# A nanobody against a Flavobacterium plasmid stabilization protein

## The starting complex

The starting design is a nanobody that lies across the helical face of its target, with CDR3 reaching a neighboring strand. The target is a plasmid stabilization system protein, or possibly one domain of it, from an unclassified Flavobacterium.

Target sequence: MVPKEIVWSTLSEIQFKTILEFYYYRNGNANYSMKFLSEVEDLLETLSKTPFIGRLTSNKFTRVIPVKKYLIFYEIRENTIEIVAFWDNRQDSEKRKVR

Starting nanobody: DVQLQASGGGSVQAGGSLRLSCVASQNFDRFGFPGWYRQVPGSQRERVALIVDKILFYAGSVEGRFTISRDNAKNSIYLQMNNLKPEDSAVYYCRAQRGRTYWGQGTQVTVSS

Predicted structure:
Amino acid sequence: MVPKEIVWSTLSEIQFKTILEFYYYRNGNANYSMKFLSEVEDLLETLSKTPFIGRLTSNKFTRVIPVKKYLIFYEIRENTIEIVAFWDNRQDSEKRKVR
Amino acid sequence: DVQLQASGGGSVQAGGSLRLSCVASQNFDRFGFPGWYRQVPGSQRERVALIVDKILFYAGSVEGRFTISRDNAKNSIYLQMNNLKPEDSAVYYCRAQRGRTYWGQGTQVTVSS
């Protein structure tokens, strides 16, 4: 099987940037942010090869997979995996469109 | 599709300097996570420097010696490499992301003792 290409939505890119910036300012250095970025990249590489490993959400087409305390929401397409949201797992569930 | 073109590599003695350039076919301020990566044959590509919004991130091995910068008017990012060491020898790739990830073709940096 050819791995599917990862494509980020504008929202999910902003959410991920915000997380990286949060750790940078909290820690006063880039060490954790860069480590977390690498962990996300590794997970997305696995996802590109095994797209169905995430839990199917209530809307029956968006899937979710955890990374540390965050949730990655994604949708599988013919040749791509679209990253649609990137949430802190501790956020109020009413703010998420899917569960 | 977006094309990234990296240049500025070459051979230099330890302690020397080089400046890498990466020109995009589209404006870099429309791309997330512009950065420089490097790869030695047989190893994984490693991150050297990254821009996240206004924040500059560097690998620990290059911090204080390398500077990433962006010039939106020229659709370019740069990597100023000072006090080069033999372990900095690699093919350097620029990268940008907007939905998809785009890579430049690479430019060879060789640092001799």

Numbering runs sequentially along each chain, with no antibody scheme. All structures and outcomes here come from a structural model, so they are plausible predictions that no experiment has checked.

In CDR1, Phe33 rests on the target's Phe16, Lys17 and Leu20. CDR2 covers the helical surface from Lys17 to Met34 with Val52, Ile55 and Phe57, and framework Arg47 forms a salt bridge with the target's Glu41. In CDR3, Gln97 hydrogen-bonds to the target's Glu13, Gly99 pairs its backbone with that of Trp8, and Arg100 meets Glu5 and Val7.

Every change is in the nanobody, and each variant is compared with the template, the best design up to that point.

## CDR3 and the helical face

The first variant combines R98F and G99D in CDR3, and it scores far below the template. Arg98 only grazes the target's Glu13, whereas Gly99 hydrogen-bonds through its backbone to both Trp8 and Glu13. The variant has no reliable placement, so its contacts cannot be read. An aspartate near Glu13 could plausibly bring crowding and repulsion.

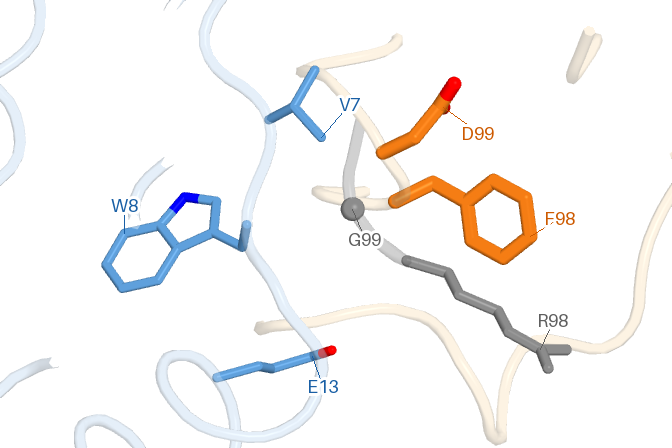
G99D and R98F beside the target's Val7, Trp8 and Glu13, with old side chains gray, new ones orange and target residues blue. Only one of the repeated predictions is pictured each time, with dashes for its possible hydrogen bonds; the text goes by what most predictions agree on, which may be fewer bonds.

With V52Y and D53K in CDR2, the nanobody is predicted to bind much worse. Tyr52 keeps valine's packing on the target's Lys17 and Glu21, and Lys53 turns a like-charge encounter with Glu21 into a salt bridge. However, the binder's Phe57 loses Tyr24. The larger side chains may displace the loop, at a cost the salt bridge does not repay.

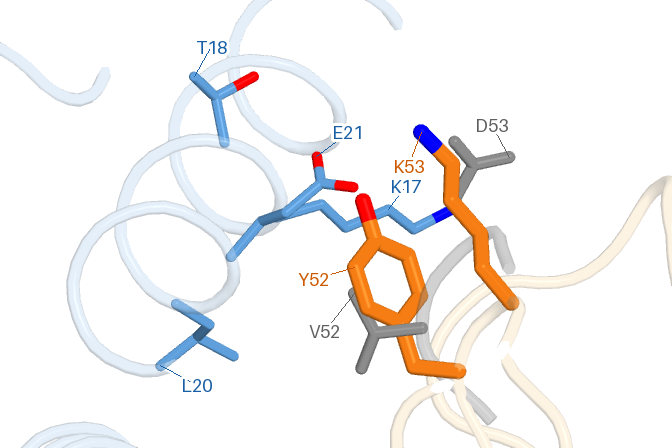
V52Y and D53K with the target's Lys17, Thr18, Leu20 and Glu21.

Pairing F33L in CDR1 with R100K in CDR3 leaves the score about level. Leucine still covers the target's Phe16 and Lys17, though it misses Leu20, and lysine reproduces arginine's packing and its salt bridge to Glu5. Both changes preserve the character of the side chain, which probably explains the tolerance. The template stays as it is.

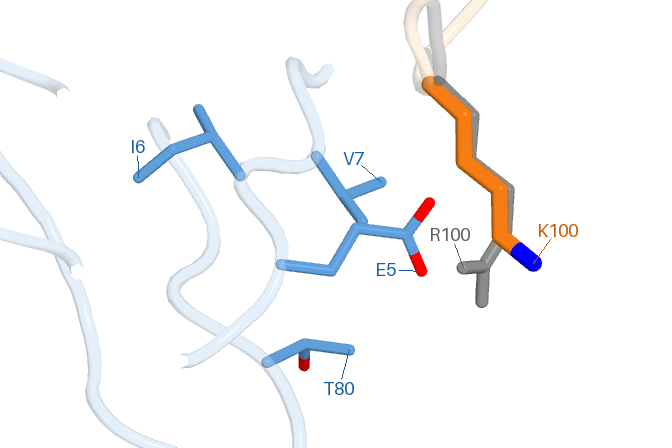
R100K with the target's Glu5, Ile6, Val7 and Thr80.

The calculation strongly disfavors L50F with D53E, both in CDR2. Phe50 packs on the target's Leu37, which leucine scarcely reaches, while the binder's Arg47 shifts its packing from Met34 to Ser38. Glu53 gains a salt bridge to the target's Lys17 but remains close to the acidic Glu21. These contacts do not readily explain so large a loss.

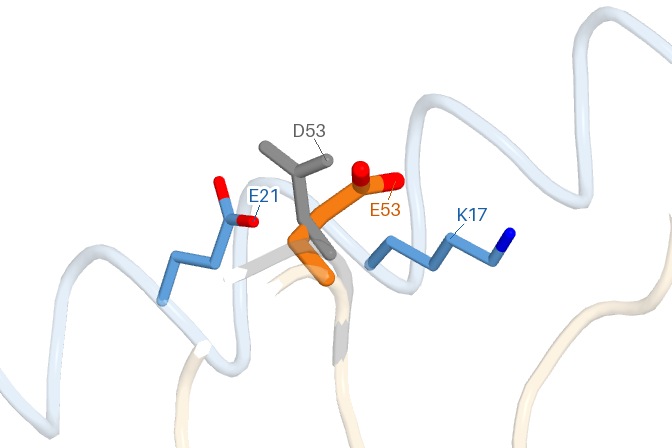
D53E with the target's Lys17 and Glu21.

## The flanks of CDR1 and CDR2

F57M in CDR2 and R98K in CDR3 together score above the template. Met57 retains the ring's contacts with the target's Tyr24, Ala30, Ser33 and Met34, and also reaches Leu20. A flexible nonpolar chain may follow this surface better than a rigid ring, although the two changes are not tested apart. Lys98, like arginine, just brushes Glu13. Both enter the template.

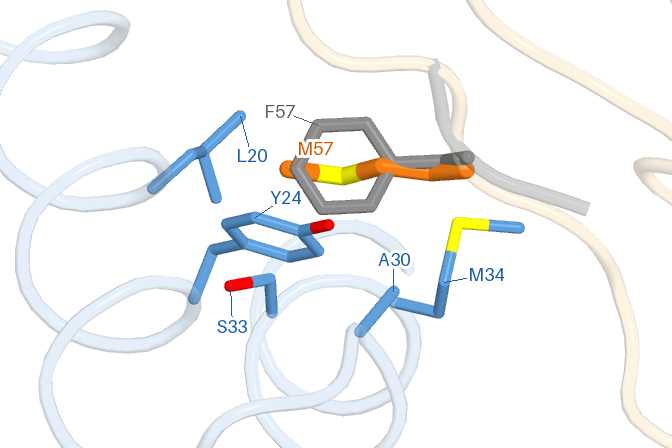
F57M with the target's Leu20, Tyr24, Ala30, Ser33 and Met34.

Adding G32S in CDR1 and L56P in CDR2 is favored by the calculation, and both are carried forward. Serine offers the target's Glu13 a hydrogen bond where glycine makes no lasting contact. Position 56 stays off the target, but the binder's Leu50 now packs on Met34. Both changes restrict the backbone, so loop shape may contribute.

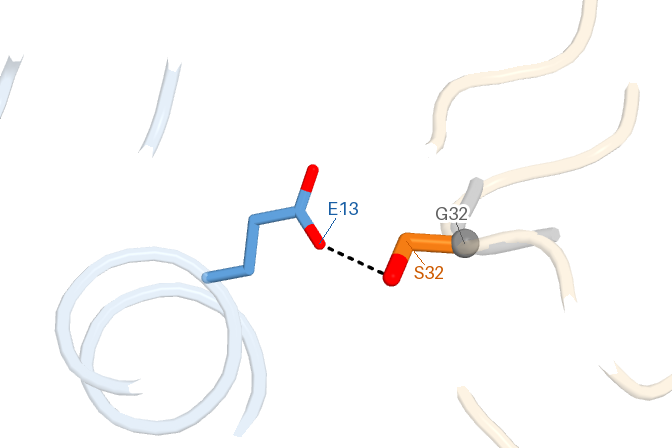
G32S with the target's Glu13.

A variant with S32A and the reversion K98R scores on a par with the template and is not adopted. Alanine gives up the hydrogen bond to the target's Glu13, and either basic residue at 98 only skims that glutamate. The serine's hydrogen bond therefore seems dispensable.

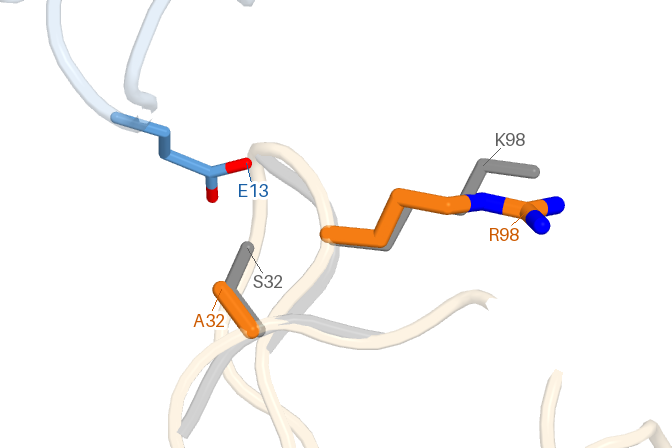
S32A and K98R with the target's Glu13.

When S32A is joined by I55R in CDR2, predicted binding is worse. Ala32 again loses the bond to Glu13. Isoleucine packs on the target's Glu21, Tyr24 and Tyr25; arginine keeps the tyrosines and hydrogen-bonds to Tyr25, but leaves Glu21. Since S32A is tolerated in the previous variant, the likelier cause is the loss of compact nonpolar packing at 55.

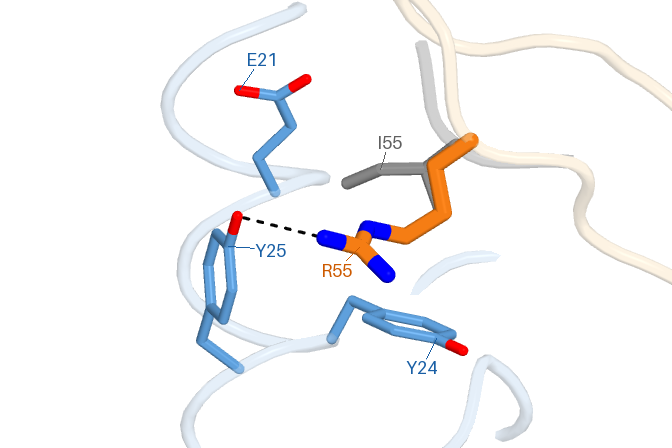
I55R with the target's Glu21, Tyr24 and Tyr25.

## The strand edge and the central helical patch

L50W in CDR2 with G99Y in CDR3 falls far below the template. Leu50 normally lies on the target's Met34 and Leu37, and Gly99 against the backbone of Trp8. With large rings at both sites, the model finds no dependable binding arrangement. Crowding is a reasonable guess, but it cannot be assigned to either site.

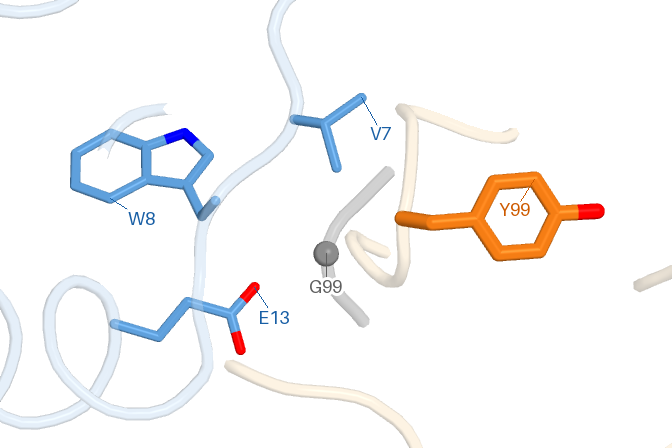
G99Y with the target's Val7, Trp8 and Glu13, the variant being laid onto the earlier design's pose.

F33I and G99L are heavily disfavored as a pair. Ile33 misses the target's Leu20, but so does the tolerated Leu33. Leu99 keeps the backbone pairing with Trp8 while losing the bond to Glu13, and the binder's Gln97 lets go of Glu13 too. This points toward a disturbed CDR3, though isoleucine's branched shape may also matter.

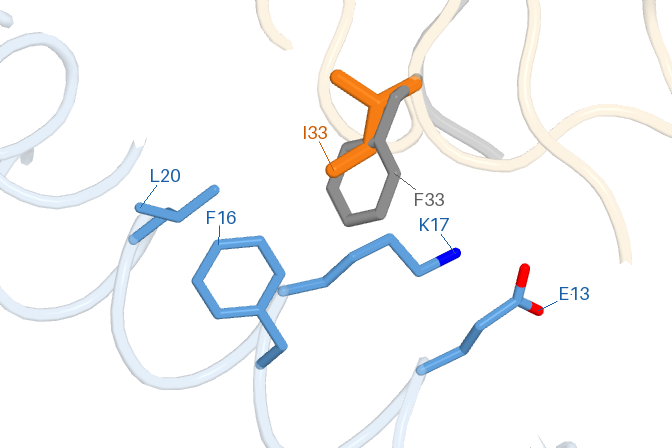
F33I with the target's Glu13, Phe16, Lys17 and Leu20.

Combining S32R with I55T gives much worse predicted binding. Arg32 replaces serine's hydrogen bond to the target's Glu13 with a salt bridge, but neighboring Phe33 comes off Leu20. Thr55 hydrogen-bonds to the target's Tyr25 and, of isoleucine's packing, retains only Tyr24. The polar gains apparently fail to make up for the lost packing.

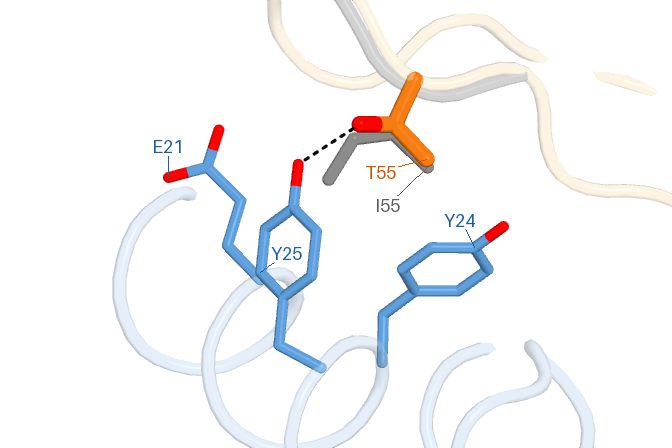
I55T with the target's Glu21, Tyr24 and Tyr25.

The variant carrying V52E in CDR2 and R95Y in CDR3 scores far lower than the template. Valine sits on the target's Lys17 and Leu20. Glutamate forms a salt bridge with Lys17, but abandons Leu20 and brings its charge near Glu21, a likely penalty. Tyr95 loses arginine's faint contact with the target's Glu41, and the binder's Met57 slips off Tyr24.

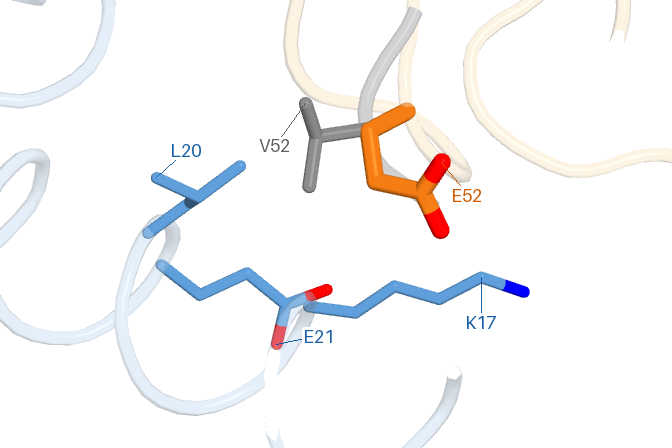
V52E with the target's Lys17, Leu20 and Glu21.

The calculation also sharply disfavors F33E with Q97E. Glu33 keeps only Phe16 from the target patch that phenylalanine covers, and a carboxylate is a poor match for that ring. Glu97 hydrogen-bonds to the target's Trp8, but where glutamine's amide bonds to Glu13, it presents a like charge. Either mismatch could be costly.

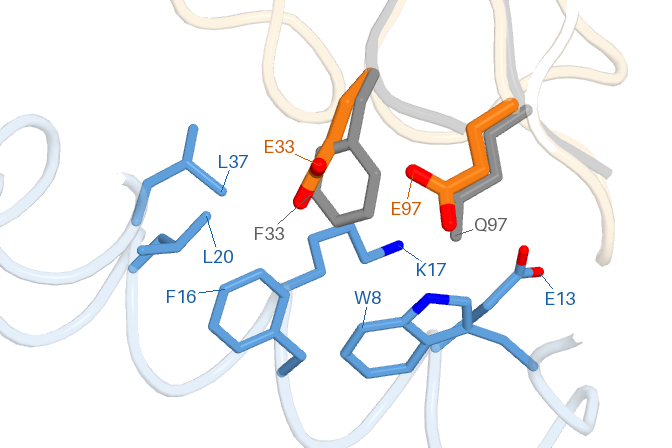
F33E and Q97E with the target's Trp8, Glu13, Phe16, Lys17, Leu20 and Leu37.

F33D together with G99L is predicted to bind far worse. The short, charged Asp33 leaves the target's Phe16 and Leu20 and hardly reaches Lys17. Leu99 loses both of glycine's backbone bonds and merely grazes the strand, while the binder's Gln97 detaches from Trp8 and Glu13. Two parts of the interface loosen at once.

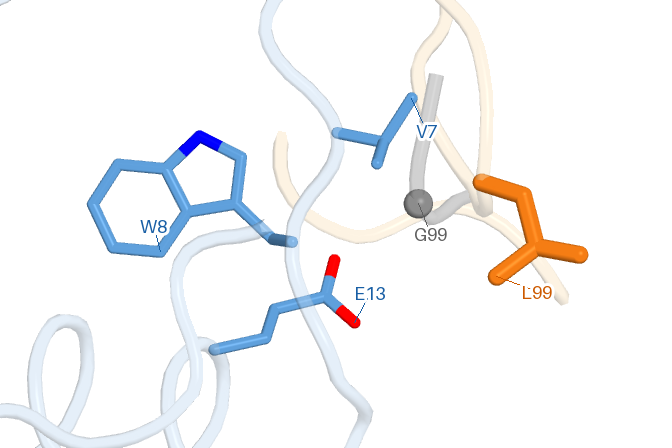
G99L with the target's Val7, Trp8 and Glu13.

## Loop positions around Glu13 and Glu21

R30D in CDR1 and P56L in CDR2 make no clear difference to the score, and neither is kept. Neither position holds a steady contact with the target before or after, which probably explains why even a charge reversal is tolerated. The binder's Leu50 loses Met34, at no evident cost.

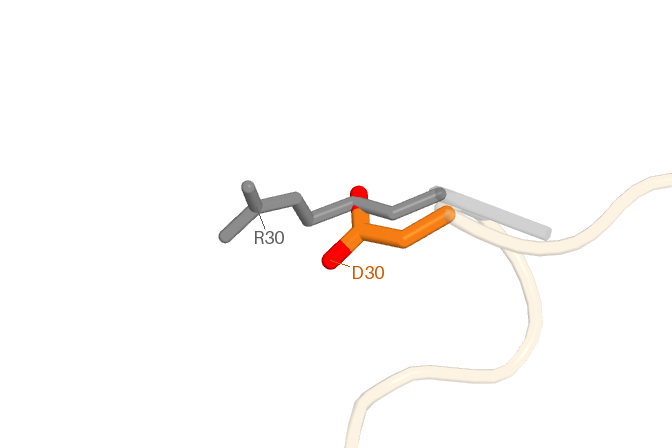
R30D, with no target residue near enough to be drawn.

With S32Y and G99L, the score drops far below the template's. Tyr32 preserves the hydrogen bond to the target's Glu13 and adds packing there. Leu99 packs on Val7 but forfeits glycine's backbone bonds, and the binder's Gln97 again loses Trp8 and Glu13. Side-chain packing seems a poor substitute for this network.

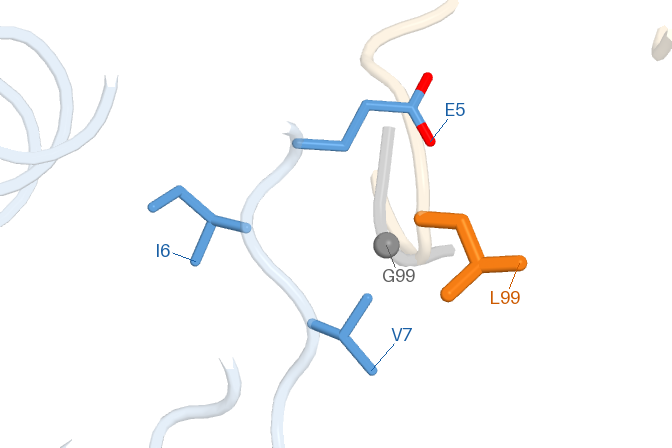
G99L with the target's Glu5, Ile6 and Val7, the old binder being laid onto the new pose.

L50I with G99D is strongly disfavored. Ile50 leaves the target's Met34 and only just meets Leu37. Asp99 skims Ile6 and Val7 without glycine's backbone bonds, and the binder's Gln97 and Tyr37 lose their hydrogen bonds to Glu13 and Glu41, respectively. Gly99 is never changed alone, but its replacement accompanies a large loss with every partner, suggesting little room for a side chain.

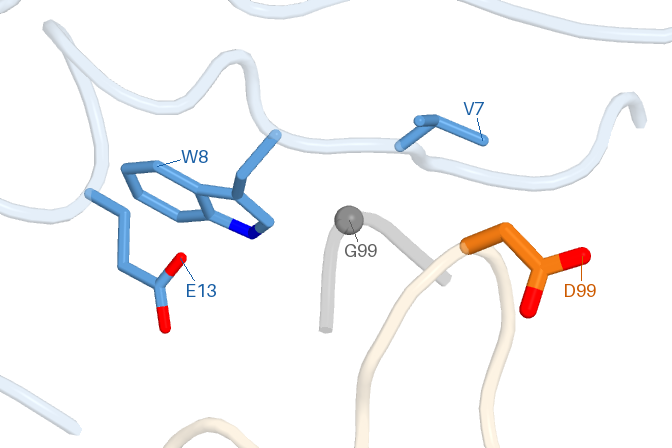
G99D with the target's Val7, Trp8 and Glu13.

For P34L in CDR1 with D53S in CDR2, the model predicts better binding, and both join the template. Serine hydrogen-bonds to the target's Glu21, relieving aspartate's like-charge contact without adding bulk. The binder's Leu34 stays off the target, as proline does, but may reshape CDR1: Phe33 gains Glu13 as Ser32 loses its bond there. Arg47 also gains a salt bridge to the target's Asp42. The credit cannot be divided between the two changes.

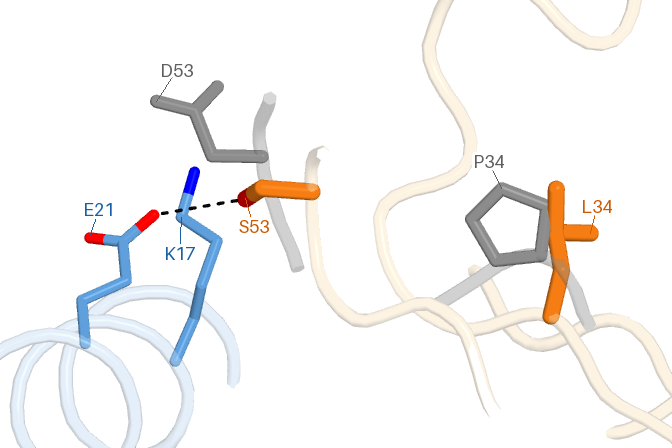
D53S and P34L with the target's Lys17 and Glu21.

I55V with R100N scores below the template. Valine keeps the target's Tyr24 and touches Tyr25, but loses isoleucine's packing on Glu21. Asparagine stays on Val7 yet cannot form arginine's salt bridge to Glu5, which the tolerated lysine preserves. The binder's Arg47 also loses Asp42. Reduced packing and lost charge pairing could both contribute.

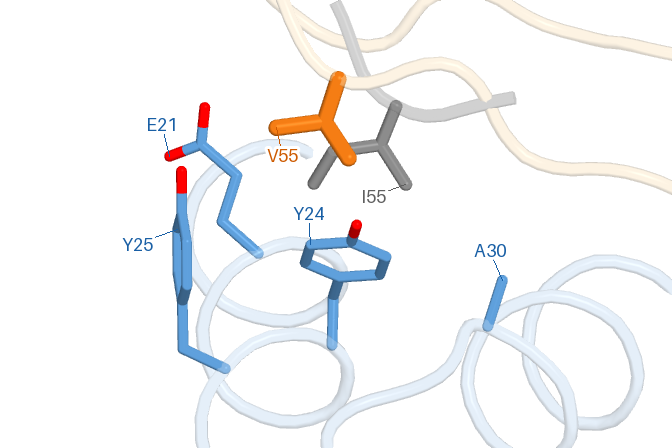
I55V with the target's Glu21, Tyr24, Tyr25 and Ala30.

## What this target wants

The best design overall carries G32S, P34L, D53S, L56P, F57M and R98K. It scores far above the start, and its interface is modelled with confidence.

Final nanobody: DVQLQASGGGSVQAGGSLRLSCVASQNFDRFSFLGWYRQVPGSQRERVALIVSKIPMYAGSVEGRFTISRDNAKNSIYLQMNNLKPEDSAVYYCRAQKGRTYWGQGTQVTVSS

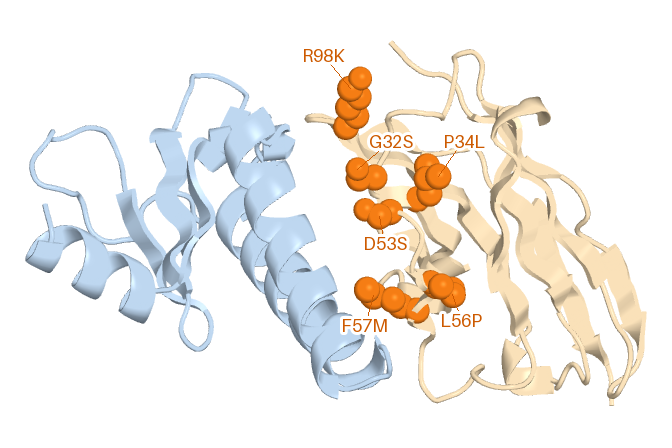
The final complex, with the target pale blue, the binder pale orange and side chains that differ from the start as orange spheres.

Because changes come in pairs, preferences at single positions remain inferences. On the helices, the predictions favor nonpolar cover: phenylalanine or leucine at binder position 33 over the target's Phe16 and Lys17, Val52 on Leu20, Ile55 on Glu21 and Tyr24, and Leu50 and Met57 around Met34.

Around that patch, they favor complementing the target's acids. The binder's Arg47, Arg95 and Tyr37 meet Glu41, with Arg47 also reaching Asp42. Gln97 bonds to Glu13, a small neutral Ser53 to Glu21, and arginine or lysine at 100 pairs with Glu5. At the strand edge, they favor glycine at 99, with its backbone paired to the target's Trp8.

The calculation argues against any side chain tried at 99, acids at 33, 52 or 97, large residues at 32, 50 or 52, charge at 53, and polar or smaller replacements for Ile55. A new salt bridge is not worth pursuing here at the expense of packing or backbone pairing.